Substitutions in an antibody Fv against F1RD40

The target is UniProt protein F1RD40, possibly a single domain of it: FNISVQSGYEAISQELCVVTCLKDLTSVVDIKTSSRPAMIGSLTDGSTETFWESGDEDKNKTKSITISCVKGINASYVSVHVDNSRDIGNKVTSMIFLCGKAVEDLCRIKQIDLDSRHMGWVTSELPGGDHHVIKIELKGPENTLRVRQVKVLGWKEGESIKIAGQISASVAQQKNCEA

The starting Fv, numbered sequentially along its heavy and light chains: VH: QVQLVQSGAEVKKPGASVKVSCKASGYTFTDYDINWVRQATGQGLEWMGWMNPYSGDTYYAQKFQGRVTMTRNTSISTAYMELSSLRSEDTAVYYCAREGWDYNYFDYWGQGTTVTVSS VL: QSVLTQPPSVSAAPGQKVTISCSGSSSNIGDNYVSWYQQLPGTAPKLLIYDNNKRPSGIPDRFSGSKSGTSATLGITGLQTGDEADYYCGTWDSSLSAGYVFGGGTKLTVL

Co-folded model of the target and the binder:
Amino acid sequence: FNISVQSGYEAISQELCVVTCLKDLTSVVDIKTSSRPAMIGSLTDGSTETFWESGDEDKNKTKSITISCVKGINASYVSVHVDNSRDIGNKVTSMIFLCGKAVEDLCRIKQIDLDSRHMGWVTSELPGGDHHVIKIELKGPENTLRVRQVKVLGWKEGESIKIAGQISASVAQQKNCEA
Amino acid sequence: QVQLVQSGAEVKKPGASVKVSCKASGYTFTDYDINWVRQATGQGLEWMGWMNPYSGDTYYAQKFQGRVTMTRNTSISTAYMELSSLRSEDTAVYYCAREGWDYNYFDYWGQGTTVTVSS
Amino acid sequence: QSVLTQPPSVSAAPGQKVTISCSGSSSNIGDNYVSWYQQLPGTAPKLLIYDNNKRPSGIPDRFSGSKSGTSATLGITGLQTGDEADYYCGTWDSSLSAGYVFGGGTKLTVL
Repeated sequence: FNISVQSGYEAISQELCVVTCLKDLTSVVDIKTSSRPAMIGSLTDGSTETFWESGDEDKNKTKSITISCVKGINASYVSVHVDNSRDIGNKVTSMIFLCGKAVEDLCRIKQIDLDSRHMGWVTSELPGGDHHVIKIELKGPENTLRVRQVKVLGWKEGESIKIAGQISASVAQQKNCEA
Repeated sequence: QVQLVQSGAEVKKPGASVKVSCKASGYTFTDYDINWVRQATGQGLEWMGWMNPYSGDTYYAQKFQGRVTMTRNTSISTAYMELSSLRSEDTAVYYCAREGWDYNYFDYWGQGTTVTVSS
Repeated sequence: QSVLTQPPSVSAAPGQKVTISCSGSSSNIGDNYVSWYQQLPGTAPKLLIYDNNKRPSGIPDRFSGSKSGTSATLGITGLQTGDEADYYCGTWDSSLSAGYVFGGGTKLTVL
């Protein structure tokens, strides 16, 4: 998925939600950070003014955010908001996106490298199918790093049929919806 | 399945050293840290440190700094803990434990190795 | 004295519920994930709860974990005689002498 980093999640998610019946599933997935779980709320509060900062519970291991979906929840996109221009001592300069059925059986989807002044969303499209776990490995030049938001877009089984029916009727009047 | 099998009981005199082995099977040995935990008779659990089998990096609890050495042999998937200058208060069961994928919890434990320090 | 404080013992009848508390500080329970371990007599400890409230495969849902502020709680419902064991909380401590710490342990007796 190759959209400008600054035009990011907001533009893509609005278009995808209208056309594909994708929803913000962030509140119904399980989110785990590699350290400092007390700060996970800063990732899902809808604010880019709060942050999760990695802690020494990570030791010298890879810092990460792991998203787990229960049966019936289908994630299609994951987006991560970072602000290297504000988080000078806590930059994120690389993200590796992985998915699979379990944490021990993850396959790498892609790596996205960020410049030292990146501010905004970084989005990965997830492969279709039966993955239940998404992991985002985070790298930066400092001992700690910060992430300010996470979003998950996708659909729920059962709801997608109902929502798709409504969107199909709206797509027949598509020019009105795009206005 | 994941298994950690430790070496047998040891009887040592004060001032000696003991080296306990922990052979791992059923998983990729270098992907998970090994932690060592001891338990004196009728007492609680006491964490001693961790060792990263991939890099060989270690971190020791302050109480054991200078007396403990944790090592491994990756070709036989075996971790080792050596405790020197033994005292009677080192009499305990010594466990190896695998740290889980998501850090800082111990999901599989060895059966324990009893070390008795007596004159 | 343990960094993490647990009651030395608790007891209840079969079928009843018990809770076991674990009190710590902001540098351990407050900031970090909490785990619980069961140690049956004469055996190695066994992971019961990780990530504050998650059960590994094979642990029945009558075992539960929770955390509030600097305290964690293990809940056990539908007590069985096979639940008689020592129970330990554990977590990373981010203080100056950083490392993993266990509570002092709680002996559960099923009467």

All structures and outcomes here are computed predictions, untested by experiment.

Trial 1 makes light G99H, at a CDR-L3 glycine with no lasting target contact. Which binds more tightly, this variant or the starting design?

Prediction: The starting design, by a wide margin, so it remains the working design. The variant cannot be placed reliably on the target. Histidine may not fit where the loop has a glycine.

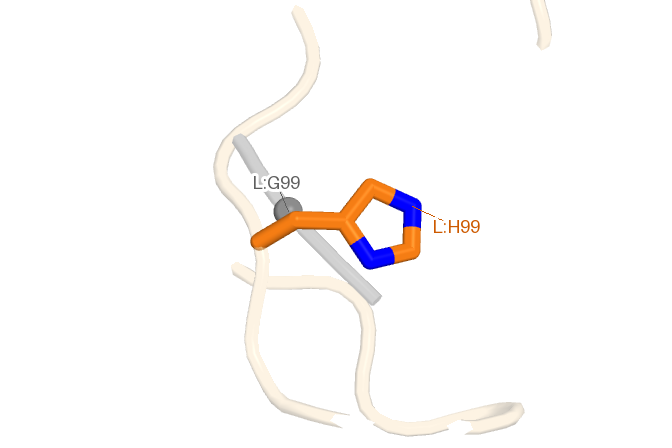
Light G99H, with the old side chain gray and the new one orange; target residues, blue in close-ups, are too distant to appear. Throughout, dashed lines are the polar contacts of just the one model drawn; some don't hold up in repeat predictions, and the text doesn't count them.

Trial 2 pairs heavy D31S in CDR-H1 with light S97E in CDR-L3. Neither original residue steadily touches the target. How does the pair change affinity?

Prediction: It probably lowers it, and is dropped. The new residues also stay clear of the target. Heavy Trp50 loses its packing on target Lys59, but other contacts form, leaving the cause unclear.

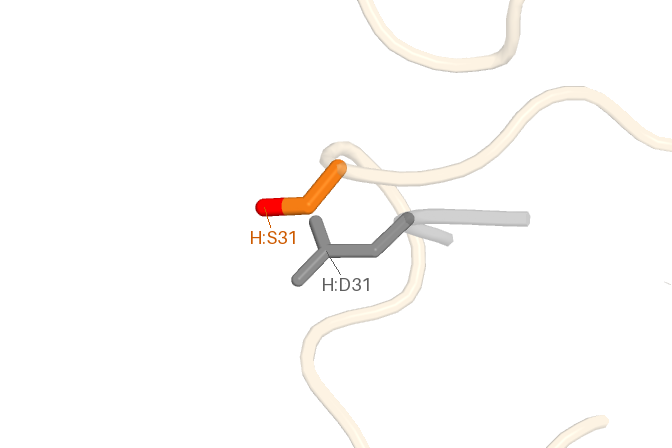
Heavy D31S, with no target residue near enough to draw.

Trial 3 makes heavy D102W, replacing a CDR-H3 aspartate that forms a salt bridge with target Lys32. Could this cost the binder some grip?

Prediction: Yes, the modelled grip loosens, so aspartate stays. Tryptophan lies against target Lys32, Thr66 and Val103, but cannot form the salt bridge, and heavy Glu99 loses its own with target Lys61. Added bulk seems a poor exchange for charge pairing among these lysines.

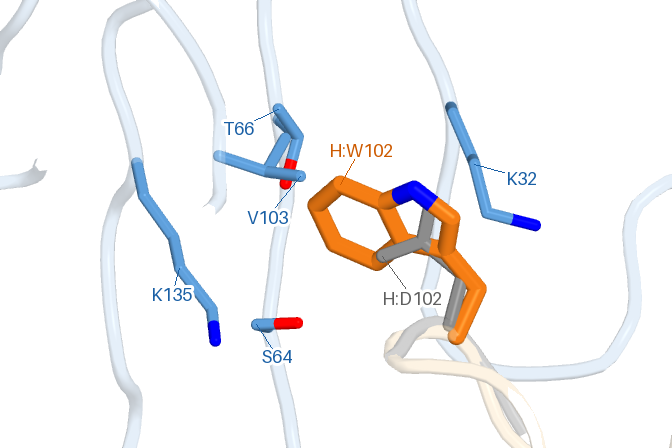
Heavy D102W beside target Lys32, Ser64, Thr66, Val103 and Lys135.

Trial 4 makes heavy Y105F, at a CDR-H3 tyrosine that only grazes target Lys32. Does this improve or worsen binding?

Prediction: It improves computed binding and enters the working design. Phenylalanine, lacking the hydroxyl, grazes the same lysine, while light Trp92 gains a hydrogen bond to target Asp56. The benefit may be indirect.

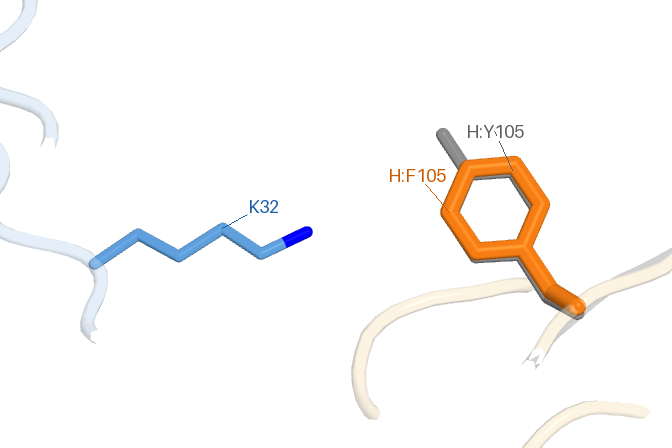
Heavy Y105F beside target Lys32.

Trial 5 combines heavy Y54D/F105Y with light G30E. Heavy Tyr54 has no steady contact, heavy Phe105 brushes target Lys32, and light Gly30 brushes target Ala38. Which binds more tightly, the variant or the working design?

Prediction: Neither; they look equivalent, and the working design stands. The new acids find no charged partners. At target Lys59, heavy Tyr59 gains a hydrogen bond while heavy Glu99 loses a salt bridge, so gains and losses may cancel.

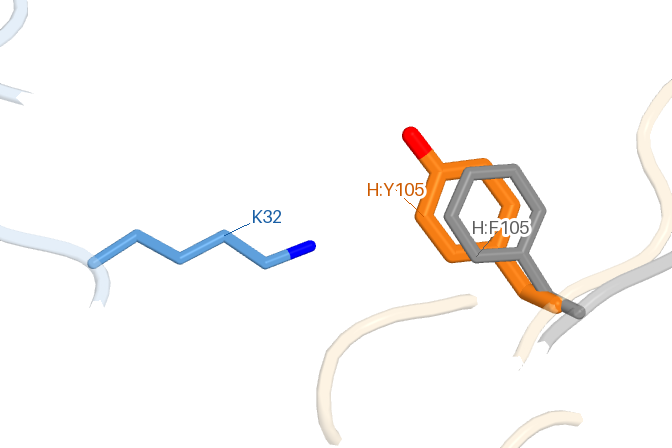
Heavy F105Y beside target Lys32.

Trial 6 combines heavy N104Y with light W92K/S94N. Heavy Asn104 hydrogen-bonds to target Lys59 and the Glu57 backbone. Light Trp92 rests on target Asp56, Glu57 and Lys59, and light Ser94 just reaches that aspartate. How does the set change affinity?

Prediction: It probably lowers it greatly, and is discarded. The binder shifts: heavy Tyr104 and light Lys92 engage target Asp58, and light Asn94 meets target Glu57. Heavy Trp50 and Glu99 lose contacts with target Lys59. The fit around this target loop seems disrupted, though no single substitution can be blamed.

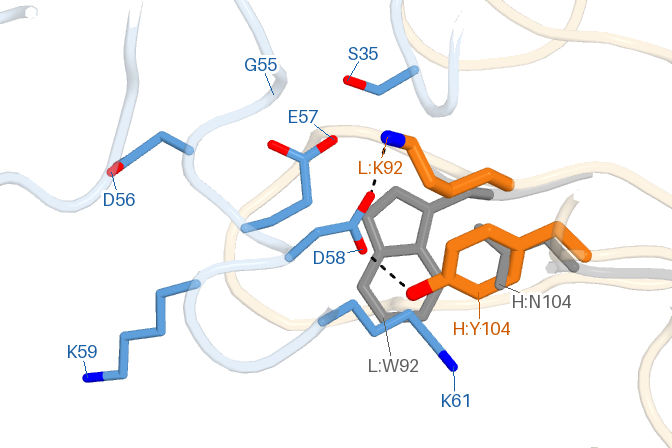
Light W92K and heavy N104Y near target Asp56, Glu57, Asp58, Lys59 and Lys61.

Trial 7 joins heavy F105Y to light N32K/S35H in CDR-L1. Heavy Phe105 skims target Lys32, light Asn32 leans on target Glu57, and light Ser35 has no stable contact. Could these substitutions weaken the grip?

Prediction: No, the modelled grip tightens, and all three are carried forward. Light Lys32 forms salt bridges with target Asp56 and Glu57. It also approaches the like-charged target Arg36, which now pairs with light Asp31. Charge matching plausibly explains the gain, although light His35, still without target contact, could contribute.

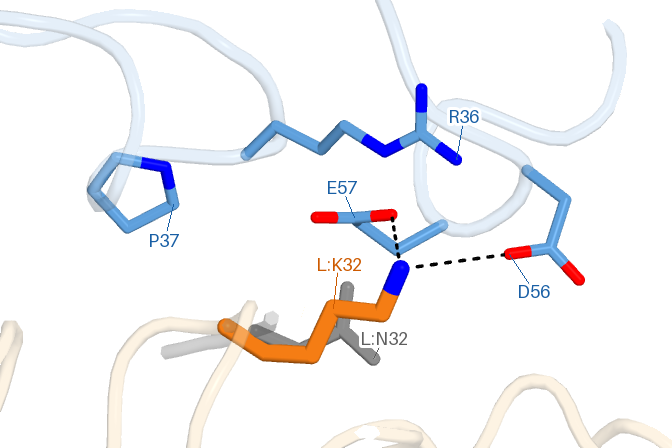
Light N32K among target Arg36, Pro37, Asp56 and Glu57.

Trial 8 combines heavy W101F with light K32Y/D51M/S94Y. Heavy Trp101 contacts target Val103. Light Lys32 pairs with target Asp56 and Glu57, light Asp51 pairs with target Lys32, and light Ser94 hydrogen-bonds to target Asp56. Does binding improve or worsen?

Prediction: Computed binding worsens sharply, and nothing is kept. No trustworthy binding arrangement emerges, so new contacts cannot be assigned. Removing charged partners from both CDR-L1 and CDR-L2 is a likely cause.

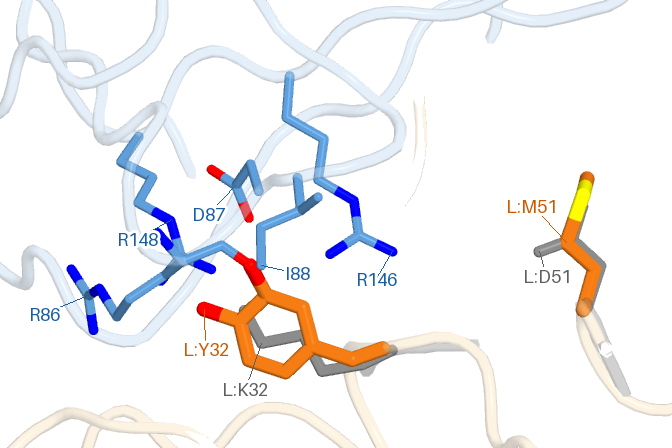
Light K32Y/D51M, with the old binder laid onto the new pose, near target Arg86, Asp87, Ile88, Arg146 and Arg148.

Trial 9 combines heavy G100R in CDR-H3 with light K32N/H35S. Of the outgoing residues, only light Lys32 steadily engages the target, at Asp56 and Glu57. Does the variant or the working design bind more tightly?

Prediction: The working design, by far, and it stays. Light Asn32 touches target Glu57 without the salt bridges. Heavy Arg100 reaches target Lys61 and Val103, but its neighbors, heavy Trp101 and Asp102, lose contacts. Replacing glycine may distort the loop, compounding the lost charge pairing.

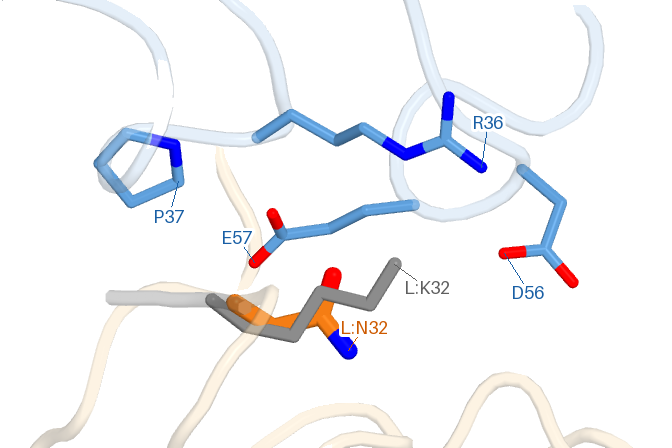
Light K32N beside target Arg36, Pro37, Asp56 and Glu57.

Trial 10 puts heavy Y59W with light K32N/H35S. Heavy Tyr59, in CDR-H2, has no persistent contact, while light Lys32 holds target Asp56 and Glu57. What happens to affinity?

Prediction: It probably falls, and the variant is set aside. Heavy Trp59 finds no partner. The lysine's salt bridges disappear, as does the one between light Asp31 and target Arg36, which points toward the light-chain reversions as the cause.

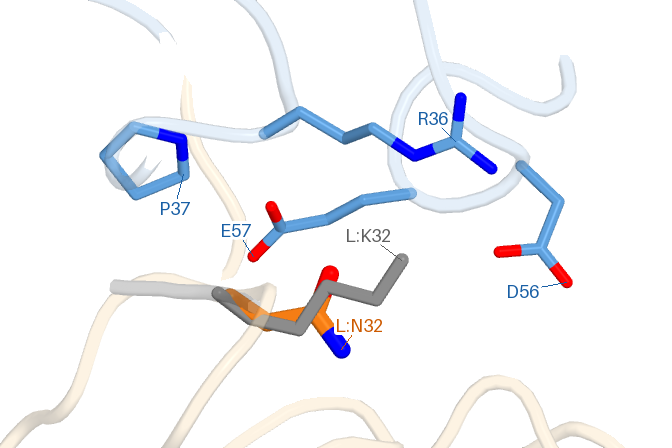
Light K32N with target Arg36, Pro37, Asp56 and Glu57.

Trial 11 puts heavy Y105H with light K32N/H35S. Heavy Tyr105 lightly touches target Lys32, and light Lys32 is paired with target Asp56 and Glu57. Could the binder lose some grip?

Prediction: Yes, the modelled grip loosens greatly, so the working design is unchanged. The same salt bridges vanish, and heavy His105 makes no steady contact. The steeper drop than in trial 10 suggests that tyrosine or phenylalanine here supports CDR-H3, though target contacts do not show how.

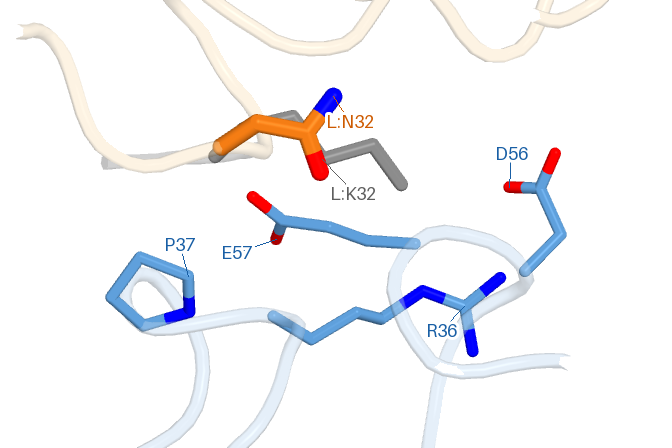
Light K32N near target Arg36, Pro37, Asp56 and Glu57.

Trial 12 combines heavy D31R/N35H/W101Y/N104P with light Y100V. Heavy Trp101 rests on target Val103 and hydrogen-bonds to its backbone, while heavy Asn104 now only skims target Ser34, Glu57 and Lys59. The others lack steady contacts. Does this improve or worsen binding?

Prediction: It improves computed binding, and all five substitutions join the working design. Heavy Tyr101 nestles against target Thr66, Val103 and Lys135, hydrogen-bonding to the threonine and lysine and, through its backbone, to target Lys32. Heavy Pro104 meets target Glu57, and heavy Arg31 grazes target Glu104. The smaller ring may seat better while proline stiffens CDR-H3, but their effects are not separated.

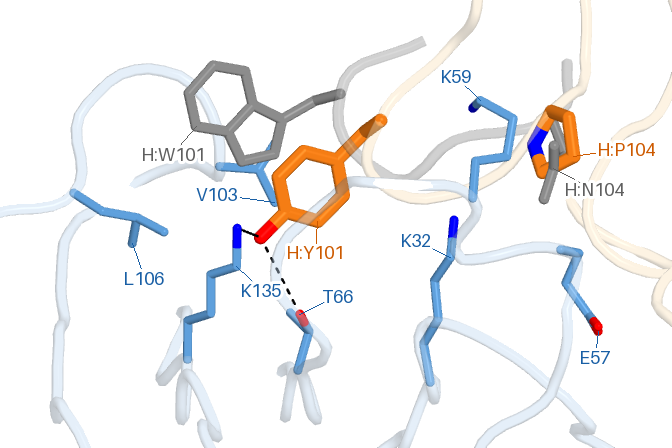
Heavy W101Y/N104P among target Lys32, Glu57, Thr66, Val103 and Lys135.

Trial 13 makes heavy R31D/Y101W. The arginine brushes target Glu104, and the tyrosine engages target Lys32, Thr66, Val103 and Lys135. Which binds more tightly, this variant or the working design?

Prediction: The working design does, and is retained. Heavy Asp31 has no steady contact, heavy Trp101 reaches only target Val103, and heavy Asp102 trades target Ser64 and Lys135 for target Lys32. Tryptophan may be too bulky to seat fully, although the accompanying charge reversal could also matter.

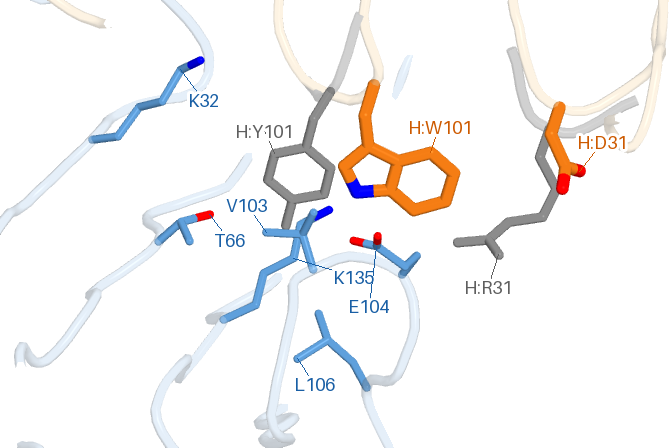
Heavy R31D/Y101W near target Lys32, Thr66, Val103, Glu104 and Lys135.

Trial 14 makes heavy Y101Q/Y103K/P104Y. Heavy Tyr101 covers the patch around target Thr66, heavy Tyr103 contacts target Ser34 and Glu57, and heavy Pro104 touches that glutamate. How does affinity change?

Prediction: It probably drops steeply, and none is kept. Heavy Gln101 retains only target Val103. Heavy Lys103 leaves target Glu57 and lies near target Asp58 and Lys61, while heavy Tyr104 contacts target Glu57 and Lys61. Lost aromatic packing and an altered loop shape may both contribute.

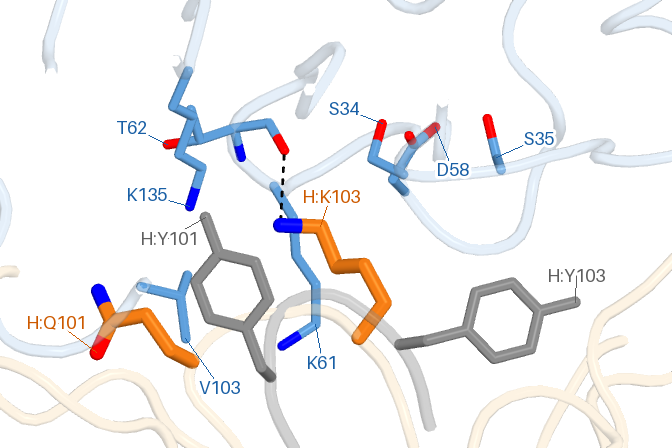
Heavy Y101Q/Y103K near target Ser34, Asp58, Lys61, Thr62, Val103 and Lys135.

Trial 15 makes heavy R31S/Y101F. The arginine just reaches target Glu104, and the tyrosine hydrogen-bonds to target Thr66 and Lys135. Could this cost some grip?

Prediction: No, the modelled grip stays about as before, and the working design remains. Heavy Ser31 skims target Lys61. Heavy Phe101 gives up the hydroxyl's bonds but keeps the backbone bond and adds packing against target Lys32 and Leu106. The ring's fit seems to matter more than its hydroxyl.

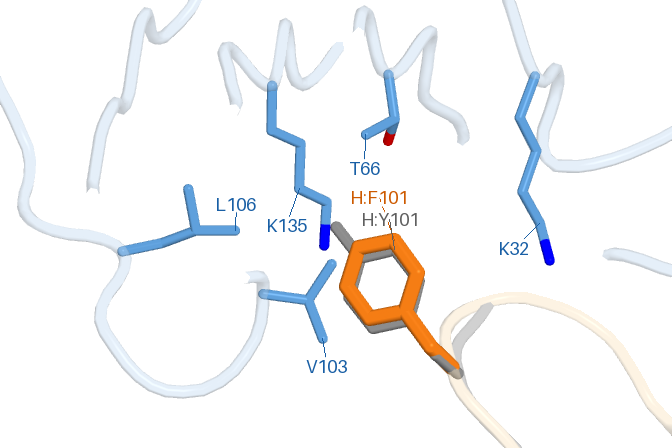
Heavy Y101F among target Lys32, Thr66, Val103, Leu106 and Lys135.

Trial 16 combines heavy R31S/Y101F, replacing the same residues near target Glu104 and Thr66, with light G90A, at a CDR-L3 glycine without steady contact. Does binding improve or worsen?

Prediction: Computed binding improves slightly, and all three are adopted. Heavy Phe101 sits as in trial 15, so the comparison points to light Ala90 for the small gain. It makes no lasting target contact and may instead steady its loop.

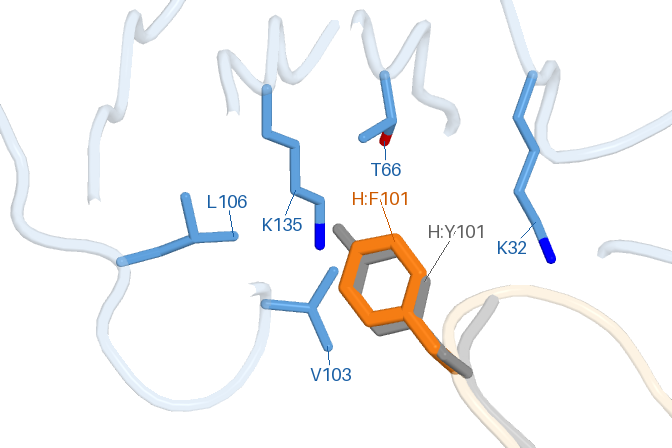
Heavy Y101F beside target Lys32, Thr66, Val103, Leu106 and Lys135.

Trial 17 combines heavy F101I/Y103H with light W92Y. Heavy Phe101 covers the target patch around Thr66, heavy Tyr103 hydrogen-bonds to target Glu57, and light Trp92 spans target Asp56, Glu57 and Lys59. Is the variant or the working design the tighter binder?

Prediction: The working design, by a large margin, and it is kept. Heavy Ile101 touches only target Glu104, heavy His103 turns toward target Lys32, Thr33 and Ser34, and light Tyr92 loses target Lys59 and the hydrogen bond to target Asp56. Together, the smaller side chains probably cover these surfaces less well.

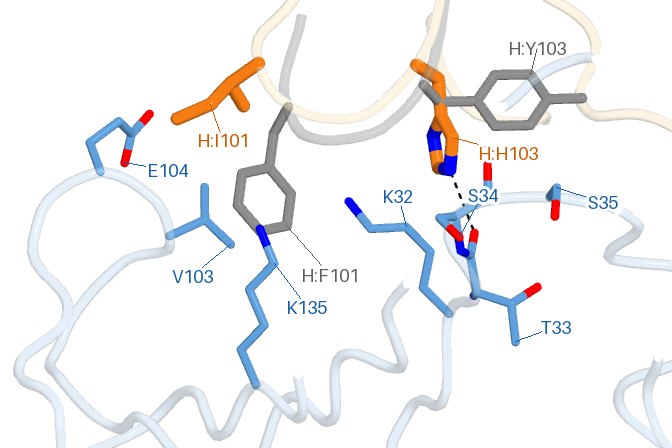
Heavy F101I/Y103H near target Lys32, Thr33, Ser34, Val103, Glu104 and Lys135.

The best design overall comes from trial 16 and carries heavy D31S/N35H/W101F/N104P and light N32K/S35H/G90A/Y100V. It is predicted to bind far better than the start, with a confidently modelled interface.

Its sequence is: VH: QVQLVQSGAEVKKPGASVKVSCKASGYTFTSYDIHWVRQATGQGLEWMGWMNPYSGDTYYAQKFQGRVTMTRNTSISTAYMELSSLRSEDTAVYYCAREGFDYPYFDYWGQGTTVTVSS VL: QSVLTQPPSVSAAPGQKVTISCSGSSSNIGDKYVHWYQQLPGTAPKLLIYDNNKRPSGIPDRFSGSKSGTSATLGITGLQTGDEADYYCATWDSSLSAGVVFGGGTKLTVL

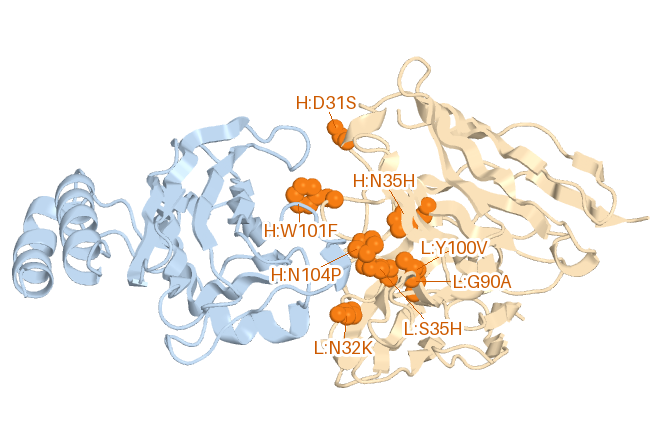
The final complex, with the target pale blue, the binder pale orange and side chains that differ from the start as orange spheres.

Against this target, the predictions favor phenylalanine or tyrosine at heavy 101, lying on target Thr66, Val103 and Lys135. Beside it they favor heavy Asp102, bonded to target Ser64 and Lys135, and heavy Tyr103 and Pro104 against target Glu57. Large rings carry much of the remaining packing: light Trp92 on target Asp56, Glu57 and Lys59, heavy Trp50 on target Lys59, and light Tyr33 on target Lys32 and Pro37.

They also favor matched charges. Light Lys32 faces target Asp56 and Glu57, and light Lys54 faces target Asp30. Acids meet the target's basic residues: heavy Asp33 at Lys59 and Lys61, heavy Glu99 at Lys59, light Asp31 at Arg36 and light Asp51 at Lys32.

The predictions argue against histidine at light 99 and tryptophan at heavy 102. Less certainly, because these changes came in groups, they disfavor removing the light-chain salt bridges, putting arginine at heavy 100 or histidine at heavy 105, using a nonaromatic residue at heavy 101, and replacing heavy Tyr103 or light Trp92.